# Tuning a nanobody against the FeoB G domain

The target was the G domain of the Fe(2+) transporter FeoB from Staphylococcus aureus.

Target sequence: MENYCILGNPNVGKTSLFNALTGSYEYIGNWSGVTVEKKVGKLKENVGQLIDLPGTYDLSPISKDETVVTDYLLNDSFSGIINIVDASQLKRNMQLTVQLLELNQPIYIGLNMIDVATKRGIKIDYHKLMKKLKTPIFPVVARTGKGTKHLLGEIKHLGEG

Starting nanobody, numbered sequentially: QVQLVESGGGLVQPGGSLRLSCAASGFTFDEYYMNWVRQPPGKGLEWVSDIHPEVDVATYADSVEGRFTIIRDNDKKMVYLQMTSLKTEDTAVYYCARGPKSDWAWLQGNLFDYEGQGTQVTVSS

Folding the sequences together gives this model.
């Protein structure tokens, strides 16, 4: 069973994307030794399990939630990271993404809030960003699940080789 | 059998508008990026635009951004290119092209595998 984690800044639609990718929780509890909620679900398309990490702005932890994230990424075994980013706040979200790309782990970037970005007049050329980061970026609509089948198909493809 | 049939080309004056259509058949349309590419007279193919299979997000070449709009209708298996503020430099044969299923293939430079016969757009005063 492949294990994935989902991570992003607070309030970028991570919970909605988790639900769209899994449909429901298989486990709800706390991270060991702290009162920070831990959620685990089964990914659709038989991809594996998804662990919902607390939201964080970067990997320099200040809070209990952020410490949980860094401890997991440093000390646990996993198959890859789904990093959800807010297209309307891309510069701020990229602080975390750049740090994650420095890890020697597969990163799958979900680009959410494209409709919000468009309404604010923010242009996103995500293909240019993919070339700069040398990493696939997957547009999604977390609220409706649009784009999640494509994202899961790509995770399954990359996980296989 | 993959088929892509373009239509809607013609002669227009600079500053004019035109809408191209592409009818797709023979494949699972909603799984693929779709593209417009063009071939100006005496030149090679030039990428114009693409659109994501599921999410309403598109990208454009710098030369057409703000003037062209790509639209897809997955129910009708159609792709459109709405062109406005046309320039003489936009004169070309325009092709609808099937893009990759995989963004990984896109990163490796595999942008499209099938294209139609094209439709001629001529912008001339």

All structures and binding effects described here were predicted by computation, not measured.

## The contacts around target His127 and Pro139

The first candidate, with W106F in the binder, was expected to leave affinity about the same. Phenylalanine lay against target His127, Met130 and Lys131 just as tryptophan had, suggesting that a smaller ring could cover this patch. The starting design remained the template, the best design so far and the basis for the next mutation.

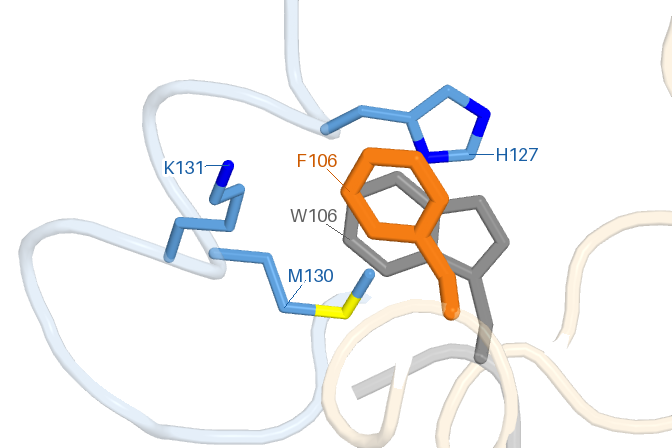
W106F beside target His127, Met130 and Lys131, with the old side chain gray, the new one orange and target residues blue. The close-ups each come from a single predicted structure, whose polar contacts are dashed; the discussion ignores those that don't recur across predictions.

For H52V, the prediction was impaired binding. Valine kept the histidine's contact with target Pro139 and also reached Tyr126, but binder Tyr33 lost its hydrogen bond to that tyrosine, and binder Glu54 lost one to the backbone of target Gly147. Histidine may have helped position its neighbors.

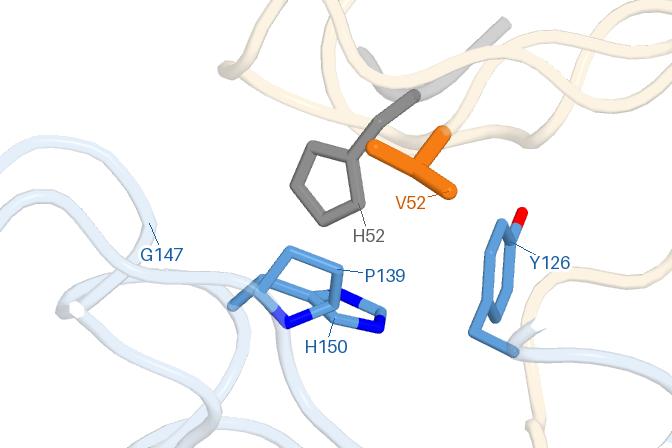
H52V with target Tyr126, Pro139, Gly147 and His150.

Carrying H52D+S102W, the nanobody was probably a far weaker binder than the template. Binder His52 had touched target Pro139, and binder Ser102 had hydrogen-bonded to target Glu154. With both replaced, the nanobody could not be placed reliably on the target, and neither mutation could be blamed alone.

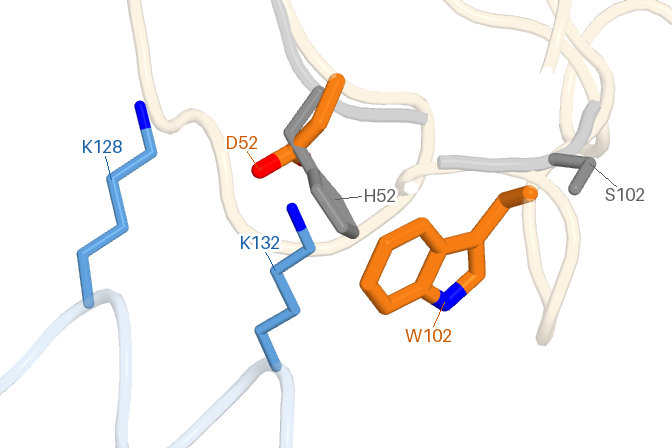
H52D+S102W, with the old binder overlaid on the new pose, and target Lys128 and Lys132.

## The binder loop over target Met130 and Pro136

The D103P+Q108F candidate was predicted to bind slightly more strongly and became the template. Binder Asp103 had touched target Phe138 and hydrogen-bonded to His150 and, through a backbone bond, Glu154, but it also brought a negative charge close to that glutamate. Proline gave up those bonds and nestled against target Met130, Pro136 and Phe138.

Trading charge repulsion for nonpolar contact may have helped. Binder position 108 made no lasting contact before or after, though the two mutations were never tested apart.

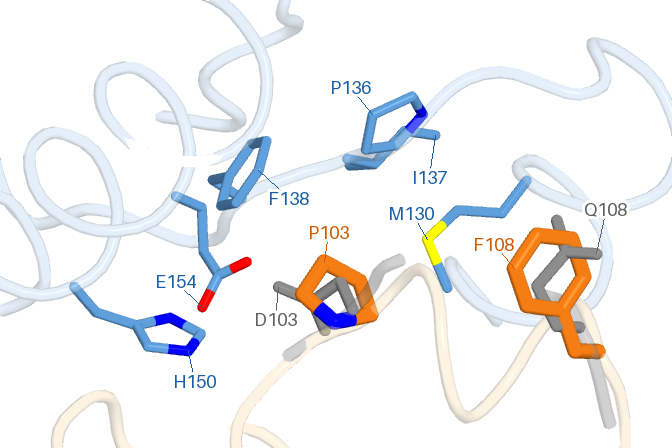
D103P+Q108F with target Met130, Pro136, Ile137, Phe138, His150 and Glu154.

On this new template, W106F was again expected to leave affinity intact. The smaller ring stayed on target His127 and Met130 and let go of Lys131, apparently at little cost. It was not carried forward.

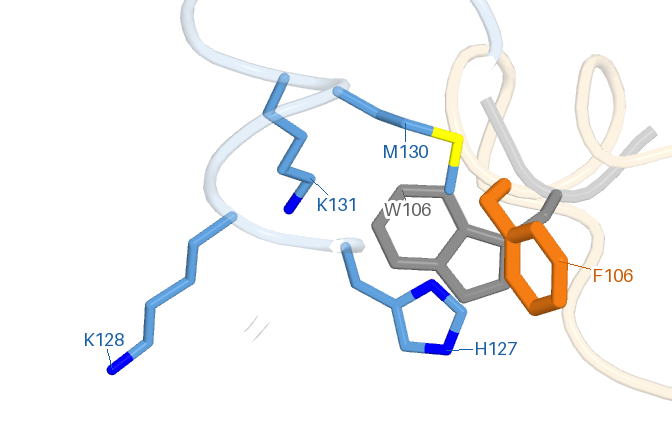
W106F with target His127, Lys128, Met130 and Lys131.

Modelling W104F+W106F gave impaired binding. Binder Phe104 kept the tryptophan's contacts with target Pro136 and Leu158, while binder Phe106 again fell short of target Lys131. Other losses were more scattered: binder Pro103 left target Met130, binder Tyr33 lost its hydrogen bond to target Tyr126, and binder Asp62 lost a salt bridge to target Lys128. Shrinking both rings may have changed how the whole nanobody sat.

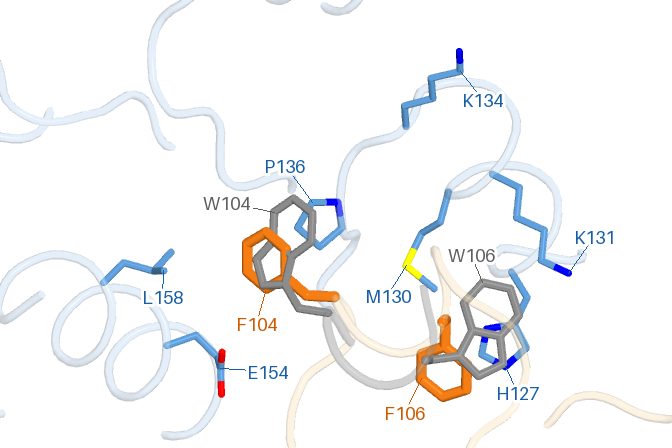
W104F+W106F with target His127, Met130, Lys131, Lys134, Pro136, Glu154 and Leu158.

With N110R, the nanobody probably bound about as well as the template, which stayed unchanged. Neither asparagine nor arginine engaged the target consistently. Nearby, binder Leu107 gained contact with target Pro136, while binder Trp104 and Trp106 slipped off target Leu158 and Lys131, respectively.

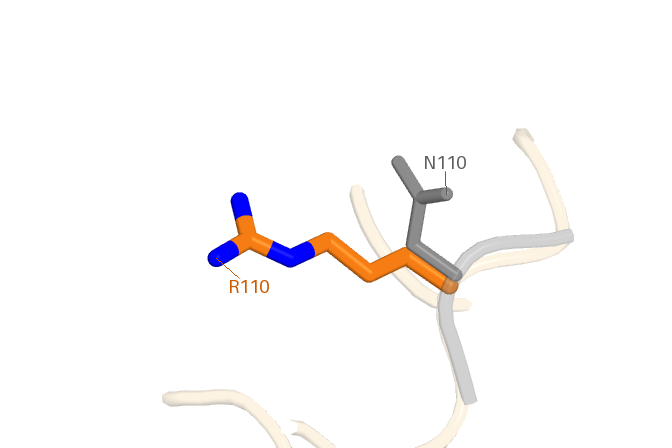
N110R, with no target residue near enough to draw.

The W104F candidate was computed to bind about as strongly as the template and was not kept. Either ring reached target Pro136 and Leu158. Each tryptophan could thus become phenylalanine separately on this template, although changing both had carried a predicted cost.

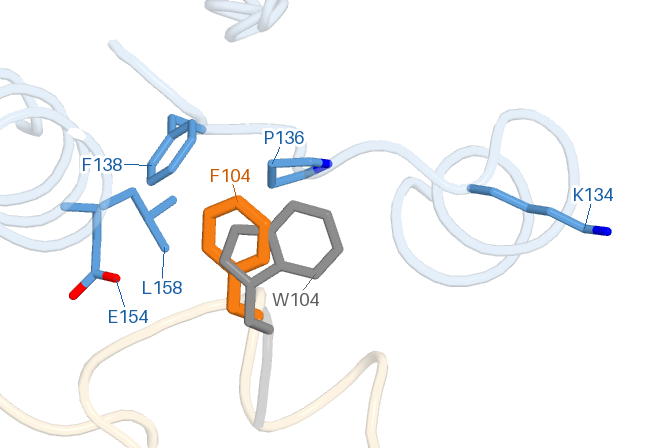
W104F with target Lys134, Pro136, Phe138, Glu154 and Leu158.

P103M was expected to raise affinity slightly, and it joined the template. Methionine preserved the proline's contacts with target Met130, Pro136 and Phe138, extended to His150 and restored the backbone hydrogen bond to Glu154. Unlike proline, methionine has a backbone NH and a flexible side chain, and unlike aspartate it is uncharged. That combination plausibly suited a greasy patch with an acidic edge.

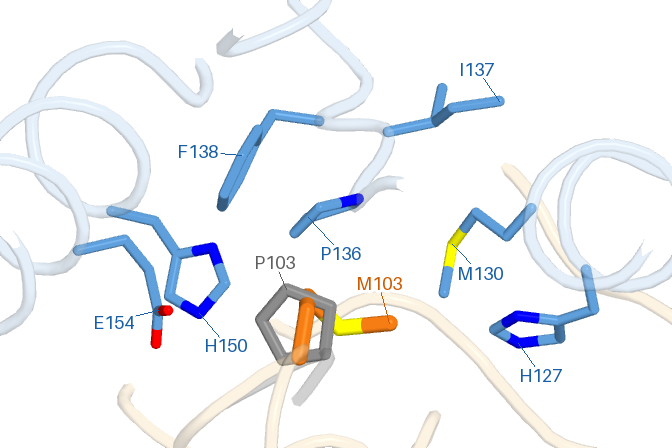
P103M with target His127, Met130, Pro136, Ile137, Phe138, His150 and Glu154.

The prediction for W104F+N110R was essentially unaltered binding, so the template stood. Binder Phe104 touched target Glu154 as well as the tryptophan's partners, Pro136 and Leu158. Binder position 110 still found no stable partner on the target.

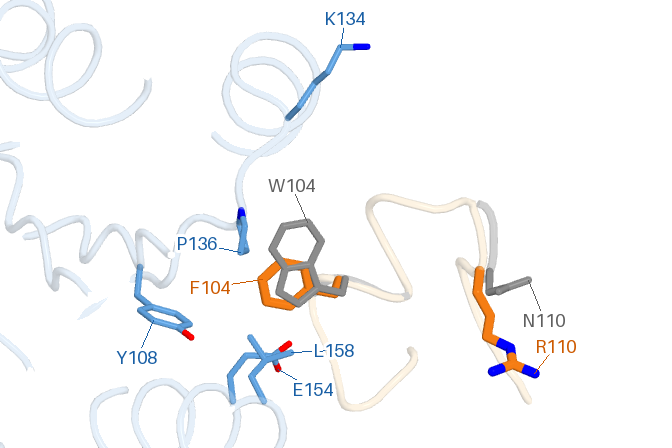
W104F+N110R with target Tyr108, Lys134, Pro136, Glu154 and Leu158.

Carrying M103W, the nanobody was probably a weaker binder than the template. Tryptophan kept the backbone bond to target Glu154 but left Met130, Phe138 and His150, lying instead against Thr135, Pro136 and Leu158. Binder Trp104 lost its own hold on the latter two and hydrogen-bonded to target His157. The new ring seemed too bulky for methionine's place and appeared to displace its neighbor.

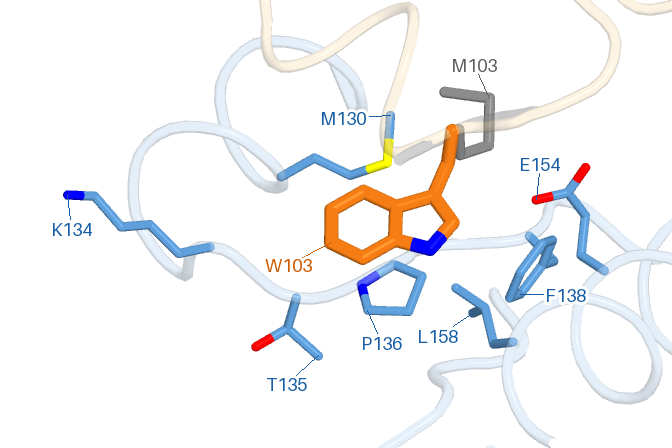
M103W with target Met130, Lys134, Thr135, Pro136, Phe138, Glu154 and Leu158.

## The target's Pro139 strand and neighboring helices

The V55Y candidate was predicted to bind far less strongly than the template. Binder Val55 had fitted against target Pro139, Val140, Val141 and Lys146. Tyrosine yielded no dependable model of the complex, so crowding by the larger ring was only a plausible explanation.

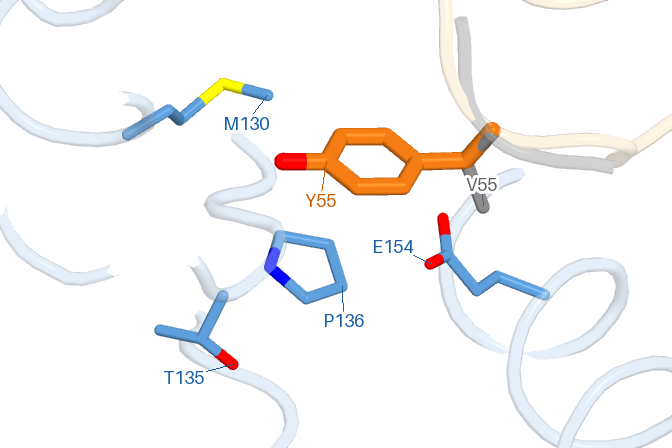
V55Y, with the old binder overlaid on the new pose, and target Met130, Thr135, Pro136 and Glu154.

W104L+W106F was expected to lower affinity. Both replacements retained their target partners: Pro136 and Leu158 for leucine, and His127, Met130 and Lys131 for phenylalanine. However, binder Met103 lost target Phe138, and binder Tyr33 came away from target Tyr126. Reducing both large side chains again seemed to disturb contacts elsewhere.

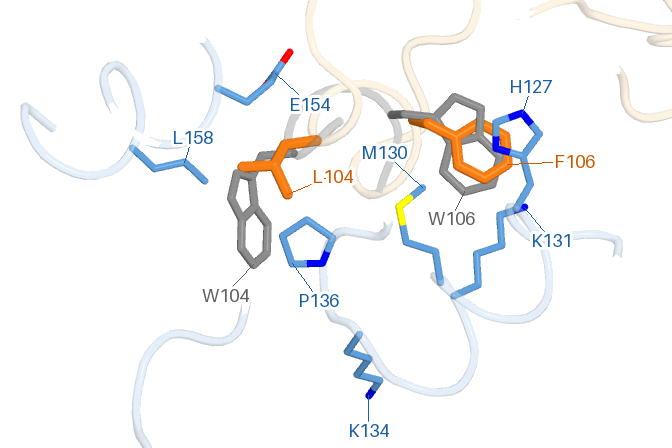
W104L+W106F with target His127, Met130, Lys131, Lys134, Pro136, Glu154 and Leu158.

For H52F, the model pointed to impaired binding. Phenylalanine rested on target Pro139 as histidine had, but binder Tyr33 lost its hydrogen bond and packing with target Tyr126. Valine had broken the same bond, suggesting that histidine's shape or polarity supported an arrangement these nonpolar replacements could not.

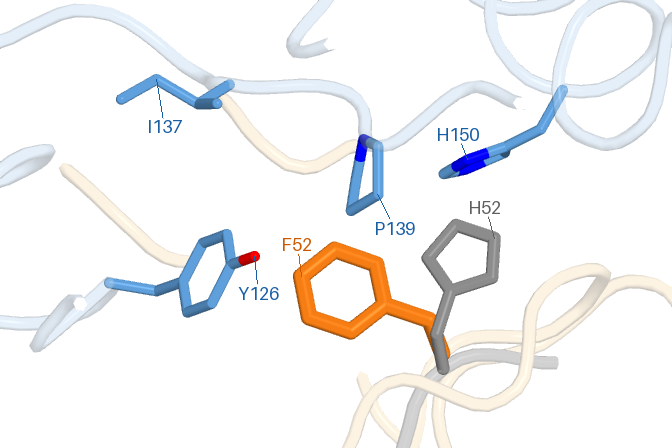
H52F with target Tyr126, Ile137, Pro139 and His150.

## The binder loop from Trp104 to position 110

With N110R alone on the Met103 template, the nanobody was probably a stronger binder, and this candidate became the template. Neither residue at binder position 110 held a steady contact with the target, and no contacts changed elsewhere. The interface therefore did not explain the gain, or its absence in the earlier Arg110 candidates.

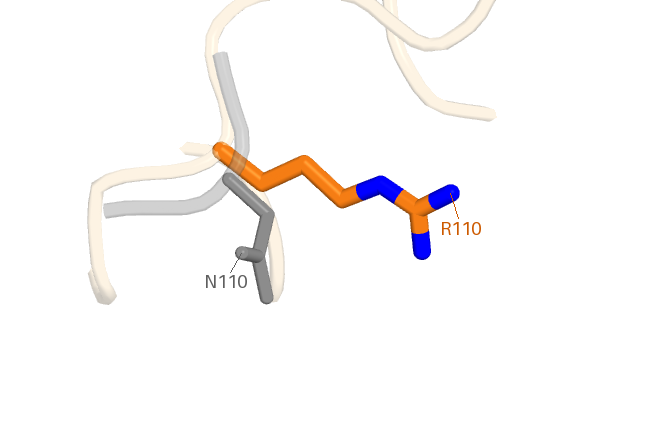
N110R, with no target residue close enough to appear.

The W104N+W106N candidate was predicted to bind far less strongly than the template. The tryptophans had covered target Pro136 and Leu158 on one side and His127, Met130 and Lys131 on the other. With asparagines, no convincing bound arrangement emerged, presumably because small polar side chains could not replace so much hydrophobic surface.

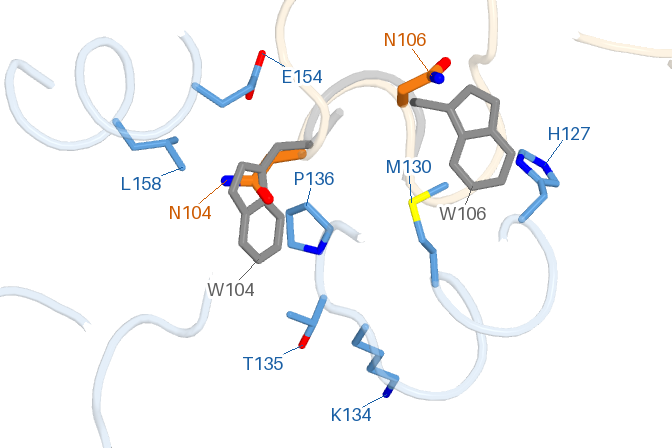
W104N+W106N with target His127, Met130, Lys134, Thr135, Pro136, Glu154 and Leu158.

## The whole interface

The best design carried D103M+Q108F+N110R. It was predicted to bind far better than the starting nanobody, with moderate confidence in the modelled interface.

Final sequence: QVQLVESGGGLVQPGGSLRLSCAASGFTFDEYYMNWVRQPPGKGLEWVSDIHPEVDVATYADSVEGRFTIIRDNDKKMVYLQMTSLKTEDTAVYYCARGPKSMWAWLFGRLFDYEGQGTQVTVSS

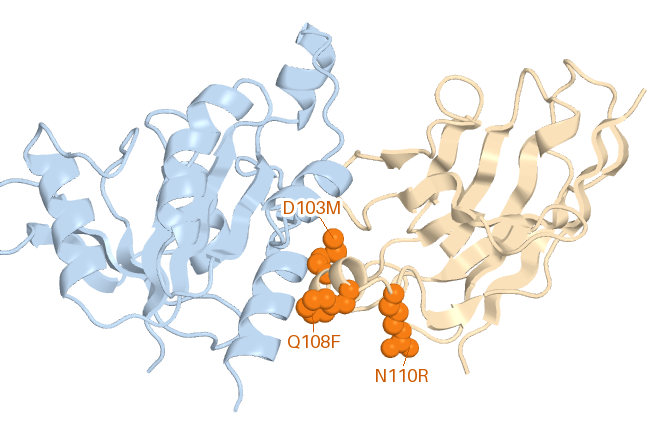
The final complex, with the target pale blue, the binder pale orange and the side chains of D103M+Q108F+N110R as orange spheres.

The predictions favored a hydrophobic binder loop over target Met130, Pro136, Phe138 and Leu158. At binder position 103, flexible, uncharged methionine did best, ahead of proline and bulky tryptophan, while aspartate put like charges together. Binder positions 104 and 106 favored large aromatic rings, with phenylalanine tolerated at either one alone, and Leu107 completed the patch. Binder Phe108 was never assessed separately and Arg110 helped in only one background, so neither offered a general rule.

Along the target's Pro139 strand, the predictions favored keeping binder His52 and compact Val55, beside the unmutated Val57. The best design also retained hydrogen bonds from binder Tyr33, Asp50, Glu54 and Ser102 to target Tyr126, His127, Gly147 and Glu154, respectively, and the Tyr33 bond was repeatedly missing in candidates predicted to be weaker. The changes to avoid in the binder were replacing His52, putting a large ring at 55 or 103, and shrinking Trp104 and Trp106 together.